# Tuning a nanobody's loops against arsenate reductase

The target was arsenate reductase from a Porticoccaceae bacterium.

Target sequence: MDYIYGIKTCDKVKKAVSWLQNNGVEYQYVDLRSKTFDNSKVDDWLRQVGSEQLLNKKSRTWRNLDESITSNIQDSHILSLLVEYPTLIKRPILESSDKLIIDFDEEKYLTFYTKKR

Starting nanobody: QVQLVESGGGLVQAGGSLRLSCAASGRTSSILAMGWFRQAPGKERDIVAAIKVFTPETYYADSVKGRFTISRDNAKNTVYLQMNSLKPEDTAVYYCNAEHISSRTLKKVYSWGQGTQVTVSS

Computed backbone of the complex, before any changes:
Amino acid sequence: MDYIYGIKTCDKVKKAVSWLQNNGVEYQYVDLRSKTFDNSKVDDWLRQVGSEQLLNKKSRTWRNLDESITSNIQDSHILSLLVEYPTLIKRPILESSDKLIIDFDEEKYLTFYTKKR
Amino acid sequence: QVQLVESGGGLVQAGGSLRLSCAASGRTSSILAMGWFRQAPGKERDIVAAIKVFTPETYYADSVKGRFTISRDNAKNTVYLQMNSLKPEDTAVYYCNAEHISSRTLKKVYSWGQGTQVTVSS
Repeated sequence: MDYIYGIKTCDKVKKAVSWLQNNGVEYQYVDLRSKTFDNSKVDDWLRQVGSEQLLNKKSRTWRNLDESITSNIQDSHILSLLVEYPTLIKRPILESSDKLIIDFDEEKYLTFYTKKR
Repeated sequence: QVQLVESGGGLVQAGGSLRLSCAASGRTSSILAMGWFRQAPGKERDIVAAIKVFTPETYYADSVKGRFTISRDNAKNTVYLQMNSLKPEDTAVYYCNAEHISSRTLKKVYSWGQGTQVTVSS
């Protein structure tokens, strides 16, 4: 069972879901803003890929942060920041076994699932 | 895992000013917002003002708008409440509050200070 994490209204998330469906991949969608979303996943992702790969600095949410935060963001704040503001998480996130693919790219998805076979 | 210590309360005449301080310690990097609540005798504890850590957002109760100013010093993990044009109705115990992320559950939880008395005489 593979998992795709995102926010339902995000275009890249919609594209990734469509790609998985069209390619017959068994997956479960998990919404990052759901009350049932386990915030320990964010902690696990931070440990796995680091904040630079996970943090969405192109979002409106990032632009609304206090300049004192964005100019000198500390690792100690990042978990709390991402838990409070899920739109700061790059999406979609594809999780298959212990592998993560951050962001949607058709060629990366195709390559991954071809090798997975 | 977050401790809060208030200071700056006291007795002041109506029209006067006081500045409250609240120093946070412990897991301060988990703090999302800090604020002040007050409780007068026989009344419920009501919010006075709040400030977010990650955005410039502030909140004030209608009864204190224009008279009170909340500010923070992130380097010191300290929040201040500047109280001007004080009225007898502002008499209360003022409590510092912090909204933060629990290390155990990774959910929002709240910590409270022990309170500081503000008394405004007419």

Every structure and binding outcome described here was predicted by computation, not measured.

## Position 54 in CDR2

In the first trial, swapping in leucine in place of the binder's Phe54 was predicted to leave a far weaker binder. Phe54 had nestled among the target's Ile69, His77, Ser80, Leu81 and Tyr85, its backbone hydrogen-bonded to that of target Asp66. With leucine, no reliable binding pose emerged, suggesting that a smaller side chain could not fill this largely hydrophobic pocket. The starting design remained the incumbent, the best so far and the base for the next trial.

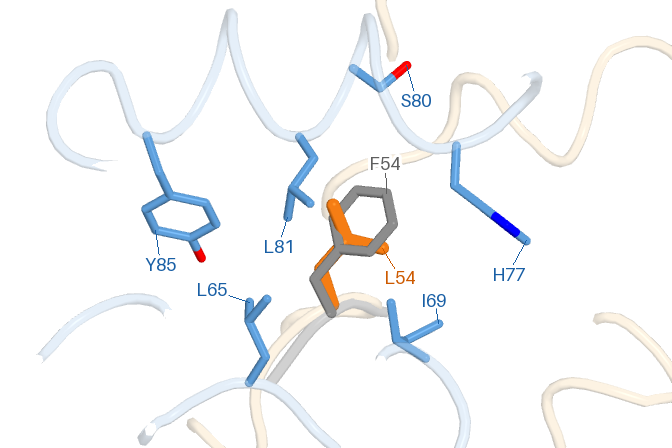
Leucine (orange) in place of Phe54 (gray), with target residues including Ile69, Leu81 and Tyr85 in blue. The close-ups each come from a single predicted structure, whose polar contacts are dashed; some don't hold up in repeat predictions, and the text doesn't count them.

With asparagine in place of Phe54 and lysine in place of CDR3's Leu106, predicted binding went down sharply. Leu106 had touched the target's Asn39 and Ser40, but this variant could not be placed with confidence. Losing the aromatic ring was a plausible cause, though the lysine may have contributed.

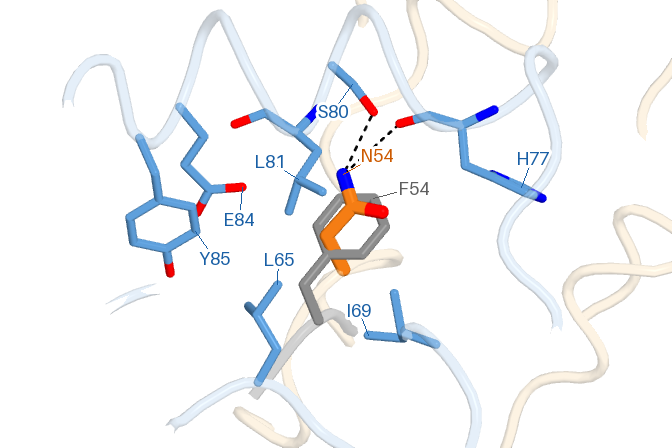
Asparagine in place of Phe54, near target Ile69, His77 and Leu81.

## CDR1 and the helix around target Ser80

Judged against the incumbent, a variant with aspartate in place of Ser29 and glutamine in place of Lys108 had a looser predicted hold. In CDR1, Ser29 had touched target His77 and hydrogen-bonded to the backbone of target Ser76. Aspartate lost both interactions, while its own backbone bonded to target Ser80. In CDR3, neutral glutamine gave up the salt bridge to target Glu84, which the binder's Lys52 took over. Either mutation could have been responsible.

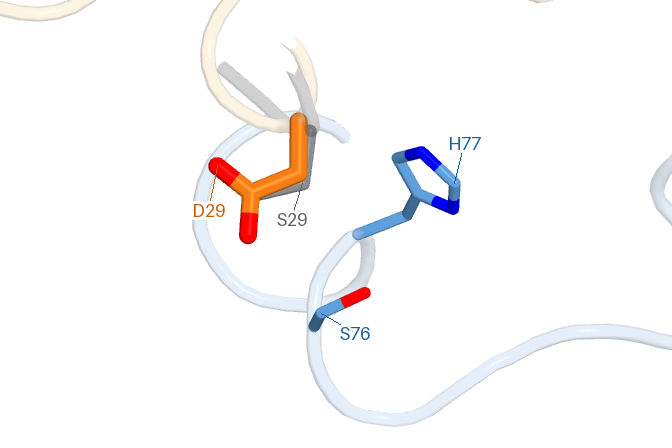
Aspartate in place of Ser29, beside target Ser76 and His77.

With phenylalanine in place of Leu32, the binder was expected to hold on far more loosely than the incumbent. Leucine had rested against target Ser80 and Glu84, whereas the ring met only Glu84. Binder Lys52 again formed a salt bridge to Glu84. The larger, rigid side chain probably fitted poorly against this helix.

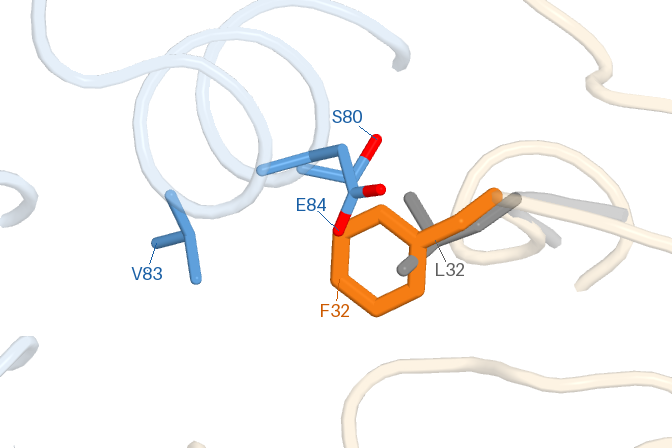
Phenylalanine in place of Leu32, beside target Ser80, Val83 and Glu84.

## Contacts across the three loops

According to the prediction, asparagine in place of Leu106 made the binder worse at holding the target. The backbone hydrogen bond to target Asn39 survived, but contact with target Ser40 disappeared. A nonpolar side chain seemed to cover this surface better than a polar amide.

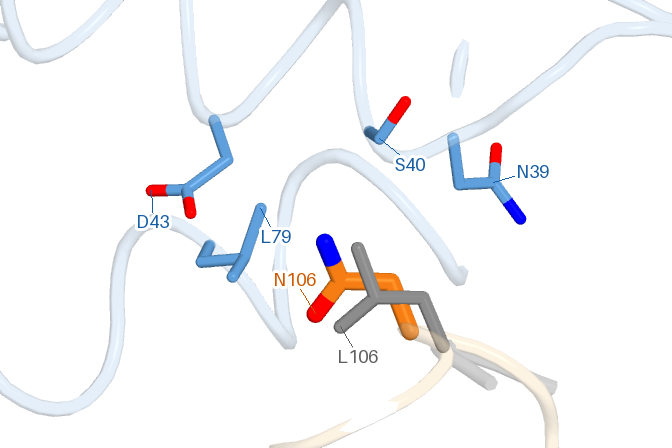
Asparagine in place of Leu106, near target Asn39 and Ser40.

The computed outcome for phenylalanine in place of Val53 was a wash, so the incumbent stayed. Both side chains at this CDR2 position only grazed target Ile69, which probably left the added bulk with little to do.

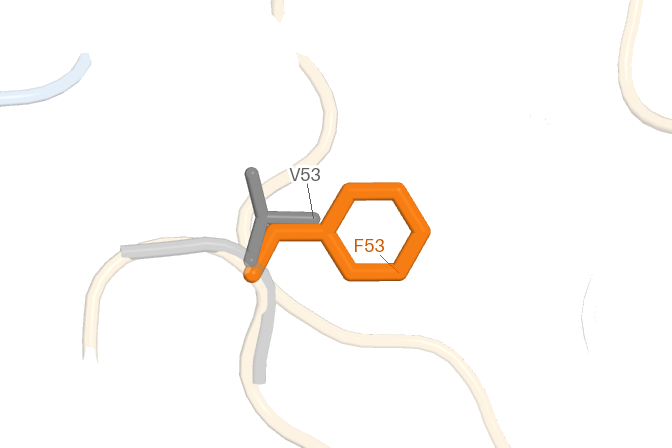
Phenylalanine in place of Val53, with no target residue near enough to draw.

Swapping in asparagine in place of Ser29, tyrosine in place of Phe54 and serine in place of Thr55 left a weaker predicted binder. Asn29 hydrogen-bonded to target Ser76 and His77. Tyr54 stayed in the pocket but lost target Ser80 and Tyr85, while Ser55, lacking threonine's methyl group, let go of target Leu65. Poorer CDR2 packing may have outweighed the new polar contacts.

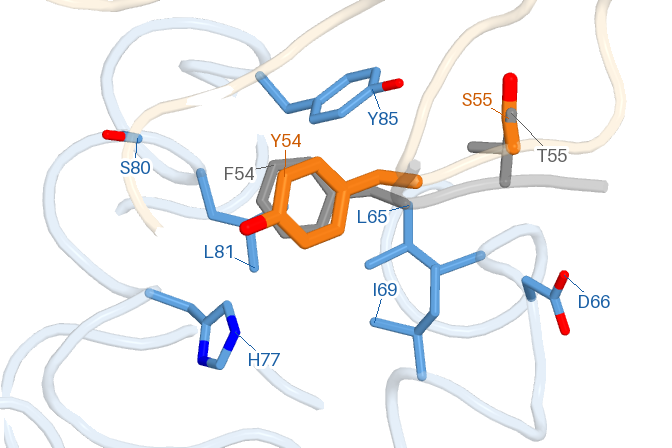
Tyrosine in place of Phe54 and serine in place of Thr55, near target Leu65, Ile69 and Tyr85.

When tyrosine was put in place of Ser29 and serine in place of Leu32, modelled binding fell steeply. The original residues had both lain against the target helix bearing Ser76 and Ser80. The variant yielded no trustworthy pose, so there were no new contacts to explain the drop.

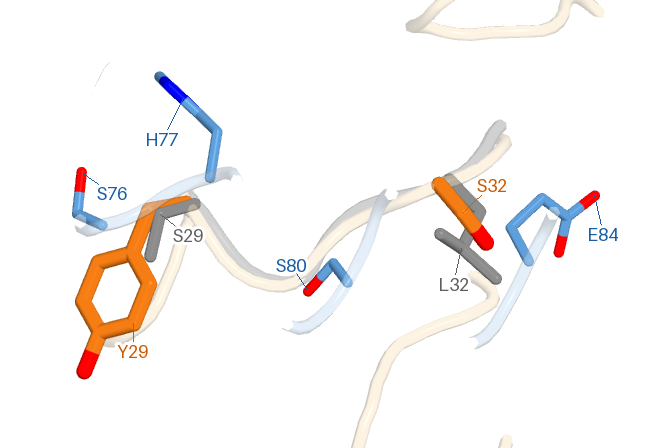
Tyrosine in place of Ser29 and serine in place of Leu32, beside target Ser76, His77, Ser80 and Glu84.

Against the incumbent, a variant with isoleucine in place of both Thr55 and Leu106 had a firmer predicted hold. Ile55 kept target Leu65 and reached Asn64 and Tyr85, while the binder's Pro56 settled against target Asp66. Ile106 lost the backbone hydrogen bond to target Asn39 but still touched Asn39 and Ser40, and added Leu79. Broader hydrophobic contact probably helped, though neither mutation was tested alone. This variant became the incumbent.

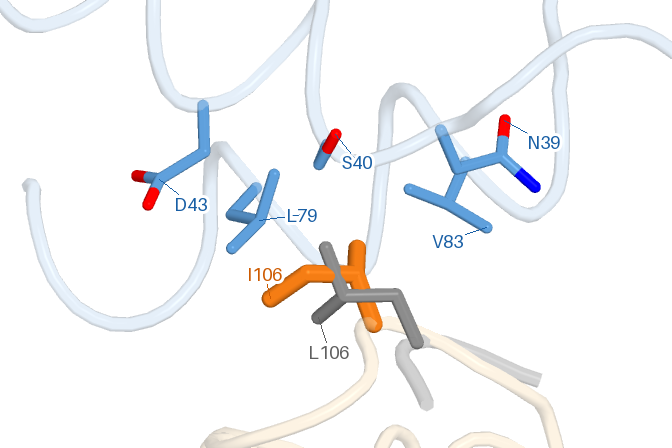
Isoleucine in place of Leu106, near target Asn39, Ser40 and Leu79.

With valine in place of CDR3's Ile101, the binder was predicted to hold on more tightly than the new incumbent. Valine touched the same target residues, Ser80 and Val83. Elsewhere, binder Ser29 gained a hydrogen bond to target Ser76, and binder Lys108 pressed against target Glu84. Trimming one carbon may have let the loops sit closer to the helix. Val101 was carried forward with Ile55 and Ile106.

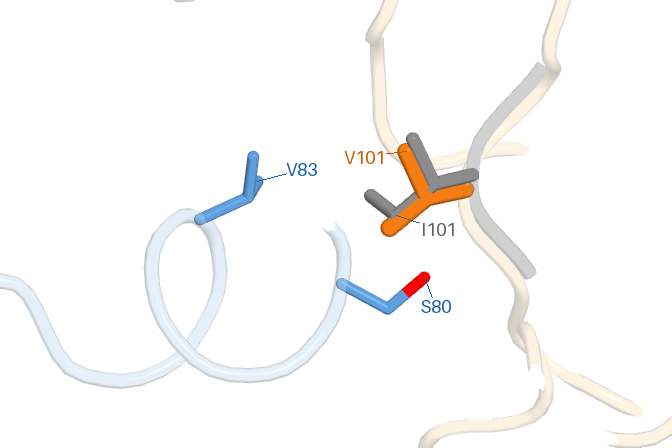
Valine in place of Ile101, beside target Ser80 and Val83.

## Around target His77 and Asp66

By the prediction, asparagine in place of Ser29 made the binder no better or worse at holding the target. The amide added a hydrogen bond to target His77. However, binder Phe54 lost target Ser80, binder Ile55 lost target Asn64, and the binder's framework Asn74 lost its hydrogen bond to target Asp66. These shifts may have cancelled out, and the incumbent stayed.

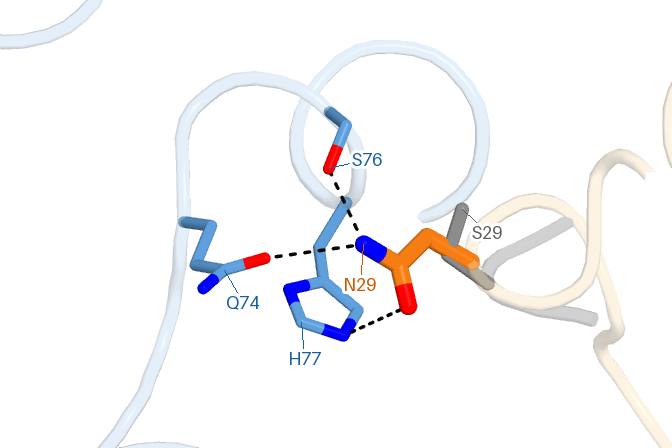
Asparagine in place of Ser29, near target Gln74, Ser76 and His77.

The predicted outcome for alanine in place of Leu32 and arginine in place of Ile55 was a large loss. No dependable pose remained. Alanine may have left a gap beside target Ser80 and Glu84, while a long, charged arginine may have suited the patch at target Leu65 and Tyr85 poorly.

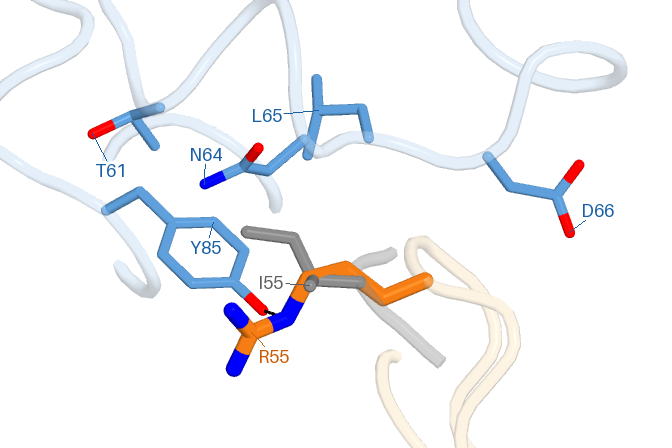
Arginine in place of Ile55, near target Asn64, Leu65 and Tyr85.

Swapping in tryptophan in place of Phe54 was expected to leave an about equally good binder. The larger ring kept most pocket contacts, trading target Ser80 for Ile73. Binder Ile55 lost target Asn64, and binder Asn74 lost its hydrogen bonds to target Asp66 and Ser68. The pocket apparently accepted a bigger aromatic group at some cost nearby. Phe54 was retained.

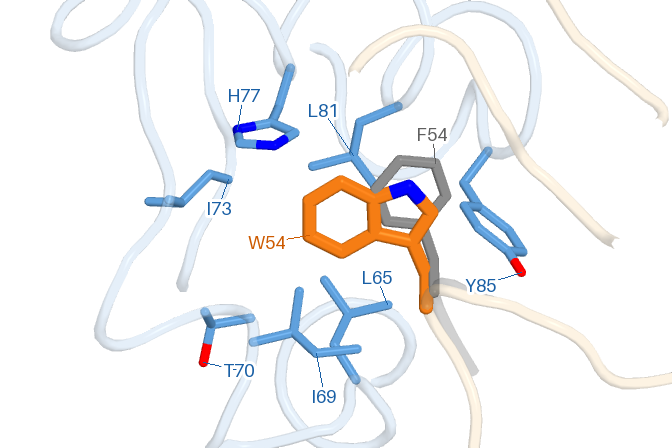
Tryptophan in place of Phe54, among target Ile69, Ile73, His77 and Leu81.

With tyrosine in place of both Leu32 and Ile55, computed binding went far down. Tyr55 met the same target residues as isoleucine, but Tyr32 lost target Ser80, as phenylalanine had. Binder Ser29 and Asn74 also lost their hydrogen bonds to target Ser76 and Asp66, respectively. The parallel pointed to crowding at position 32, without clearing Tyr55.

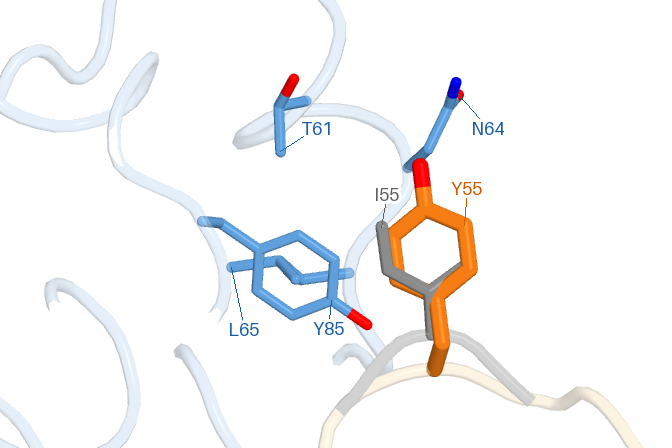
Tyrosine in place of Ile55, near target Asn64, Leu65 and Tyr85.

Compared with the incumbent, a variant with glutamate in place of Pro56 and leucine in place of Ile106 had a looser modelled hold. Where proline had leaned on target Asp66, glutamate brought a like charge close. Leu106 recovered its backbone hydrogen bond to target Asn39 but lost target Leu79. Repulsion, reduced packing or both could explain the result.

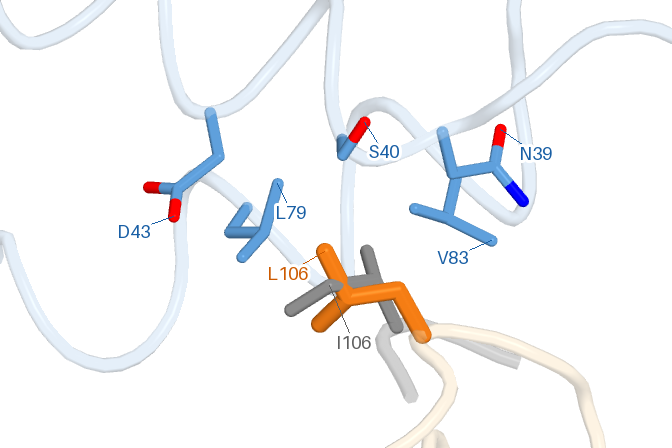
Leucine in place of Ile106, near target Asn39, Ser40 and Leu79.

## The flanks of CDR3 and the neighboring loops

With aspartate in place of Tyr110, the binder was predicted to hold on about as tightly as the incumbent. Neither residue at this CDR3 position made lasting contact with the target, which probably explained the tolerance. The incumbent was unchanged.

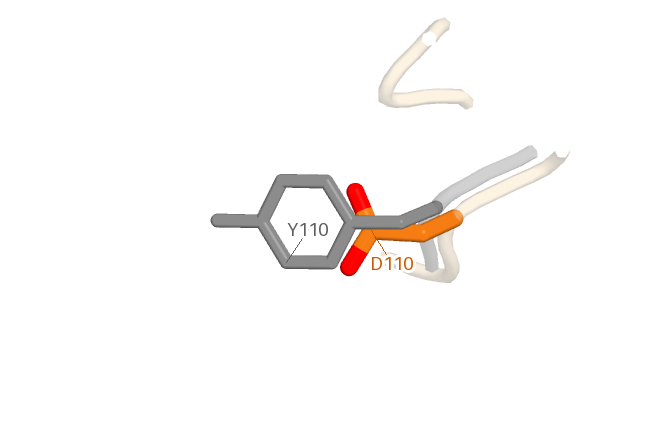
Aspartate in place of Tyr110, with no target residue close enough to show.

According to the prediction, arginine in place of Ser29 and tyrosine in place of Leu32 made the binder far worse at holding the target. Arg29 kept a hydrogen bond to target Ser76 and reached target Gln74. Tyr32 again lost target Ser80, and binder Lys108 no longer pressed against target Glu84. The ring at position 32 was the likelier cause, although arginine was never tried alone.

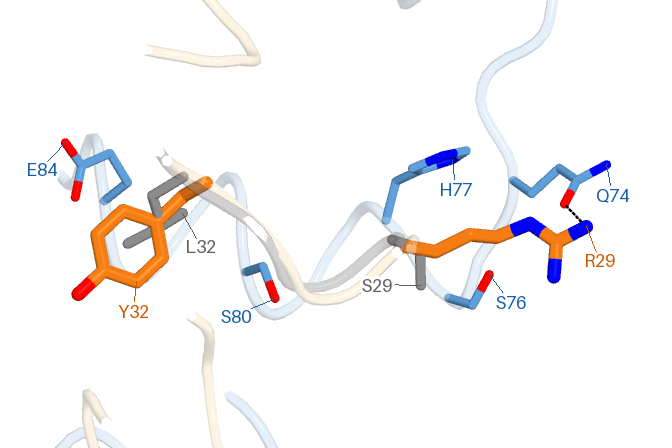
Arginine in place of Ser29 and tyrosine in place of Leu32, beside target Gln74, Ser76, Ser80 and Glu84.

The computed outcome for proline in place of Ser30 and asparagine in place of Phe54 was a heavy loss. Ser30, in CDR1, had only brushed target Ser80, whereas Phe54 had filled the pocket. As with every nonaromatic residue tried at position 54, no convincing pose was found, though proline may also have distorted CDR1.

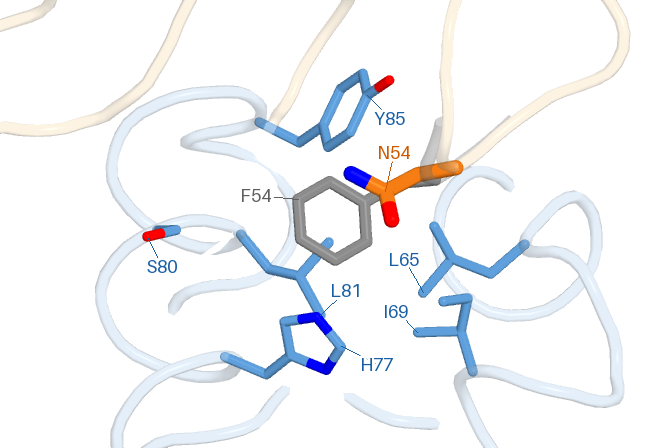
Asparagine in place of Phe54, among target Ile69, His77, Leu81 and Tyr85.

Swapping in asparagine in place of Ser29, tyrosine in place of His100 and aspartate in place of Tyr110 left a stronger predicted binder. Asn29 hydrogen-bonded to target Gln74 and His77 as well as Ser76, and binder Ile106 reached target Asp43. CDR3 positions 100 and 110 had no stable target contact before or after. Asn29 and Asp110 had each been neutral alone, so the gain may have come from Tyr100 acting indirectly or from the combination; the contacts did not settle which. All three mutations were kept.

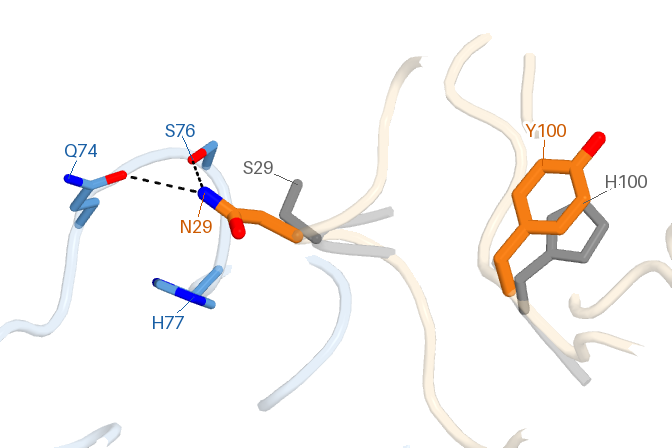
Asparagine in place of Ser29 and tyrosine in place of His100, with target Gln74, Ser76 and His77.

## The whole interface

That variant was the best overall, carrying Asn29, Ile55, Tyr100, Val101, Ile106 and Asp110. Its interface was modelled with confidence, and its predicted binding was far better than the starting design's.

Final nanobody: QVQLVESGGGLVQAGGSLRLSCAASGRTNSILAMGWFRQAPGKERDIVAAIKVFIPETYYADSVKGRFTISRDNAKNTVYLQMNSLKPEDTAVYYCNAEYVSSRTIKKVDSWGQGTQVTVSS

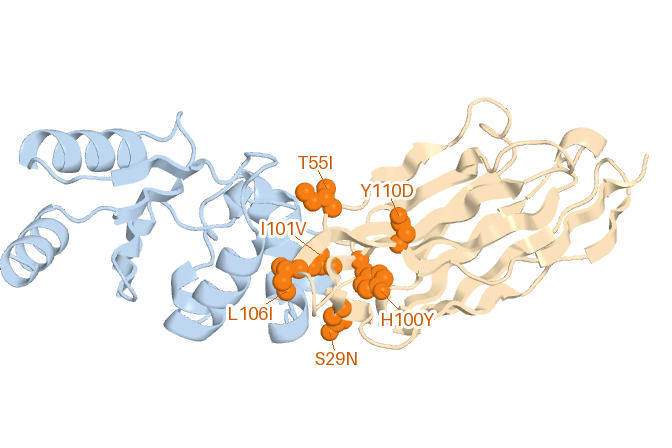
The final complex, with the target pale blue, the binder pale orange and the mutated side chains as orange spheres.

The predictions favored an aromatic anchor at binder position 54, either phenylalanine or tryptophan, in the pocket lined by target Ile69, His77, Leu81 and Tyr85. Around it they favored branched, nonpolar side chains: Leu32 and Val101 against the target's Ser80 helix, and, tested as a pair, Ile55 by target Leu65 and Ile106 by target Leu79. Polar contacts completed the preferred interface, with binder Asn29 bonding to target Gln74, Ser76 and His77, binder Asn74 to target Asp66 and Ser68, and binder Lys108 pairing with target Glu84.

The predictions disfavored a nonaromatic residue at binder position 54, an aromatic ring at 32 and asparagine at 106. Less certainly, since the evidence came from combined mutations, they also argued against shrinking Leu32, removing the charge of Lys108 or placing an acidic side chain beside target Asp66.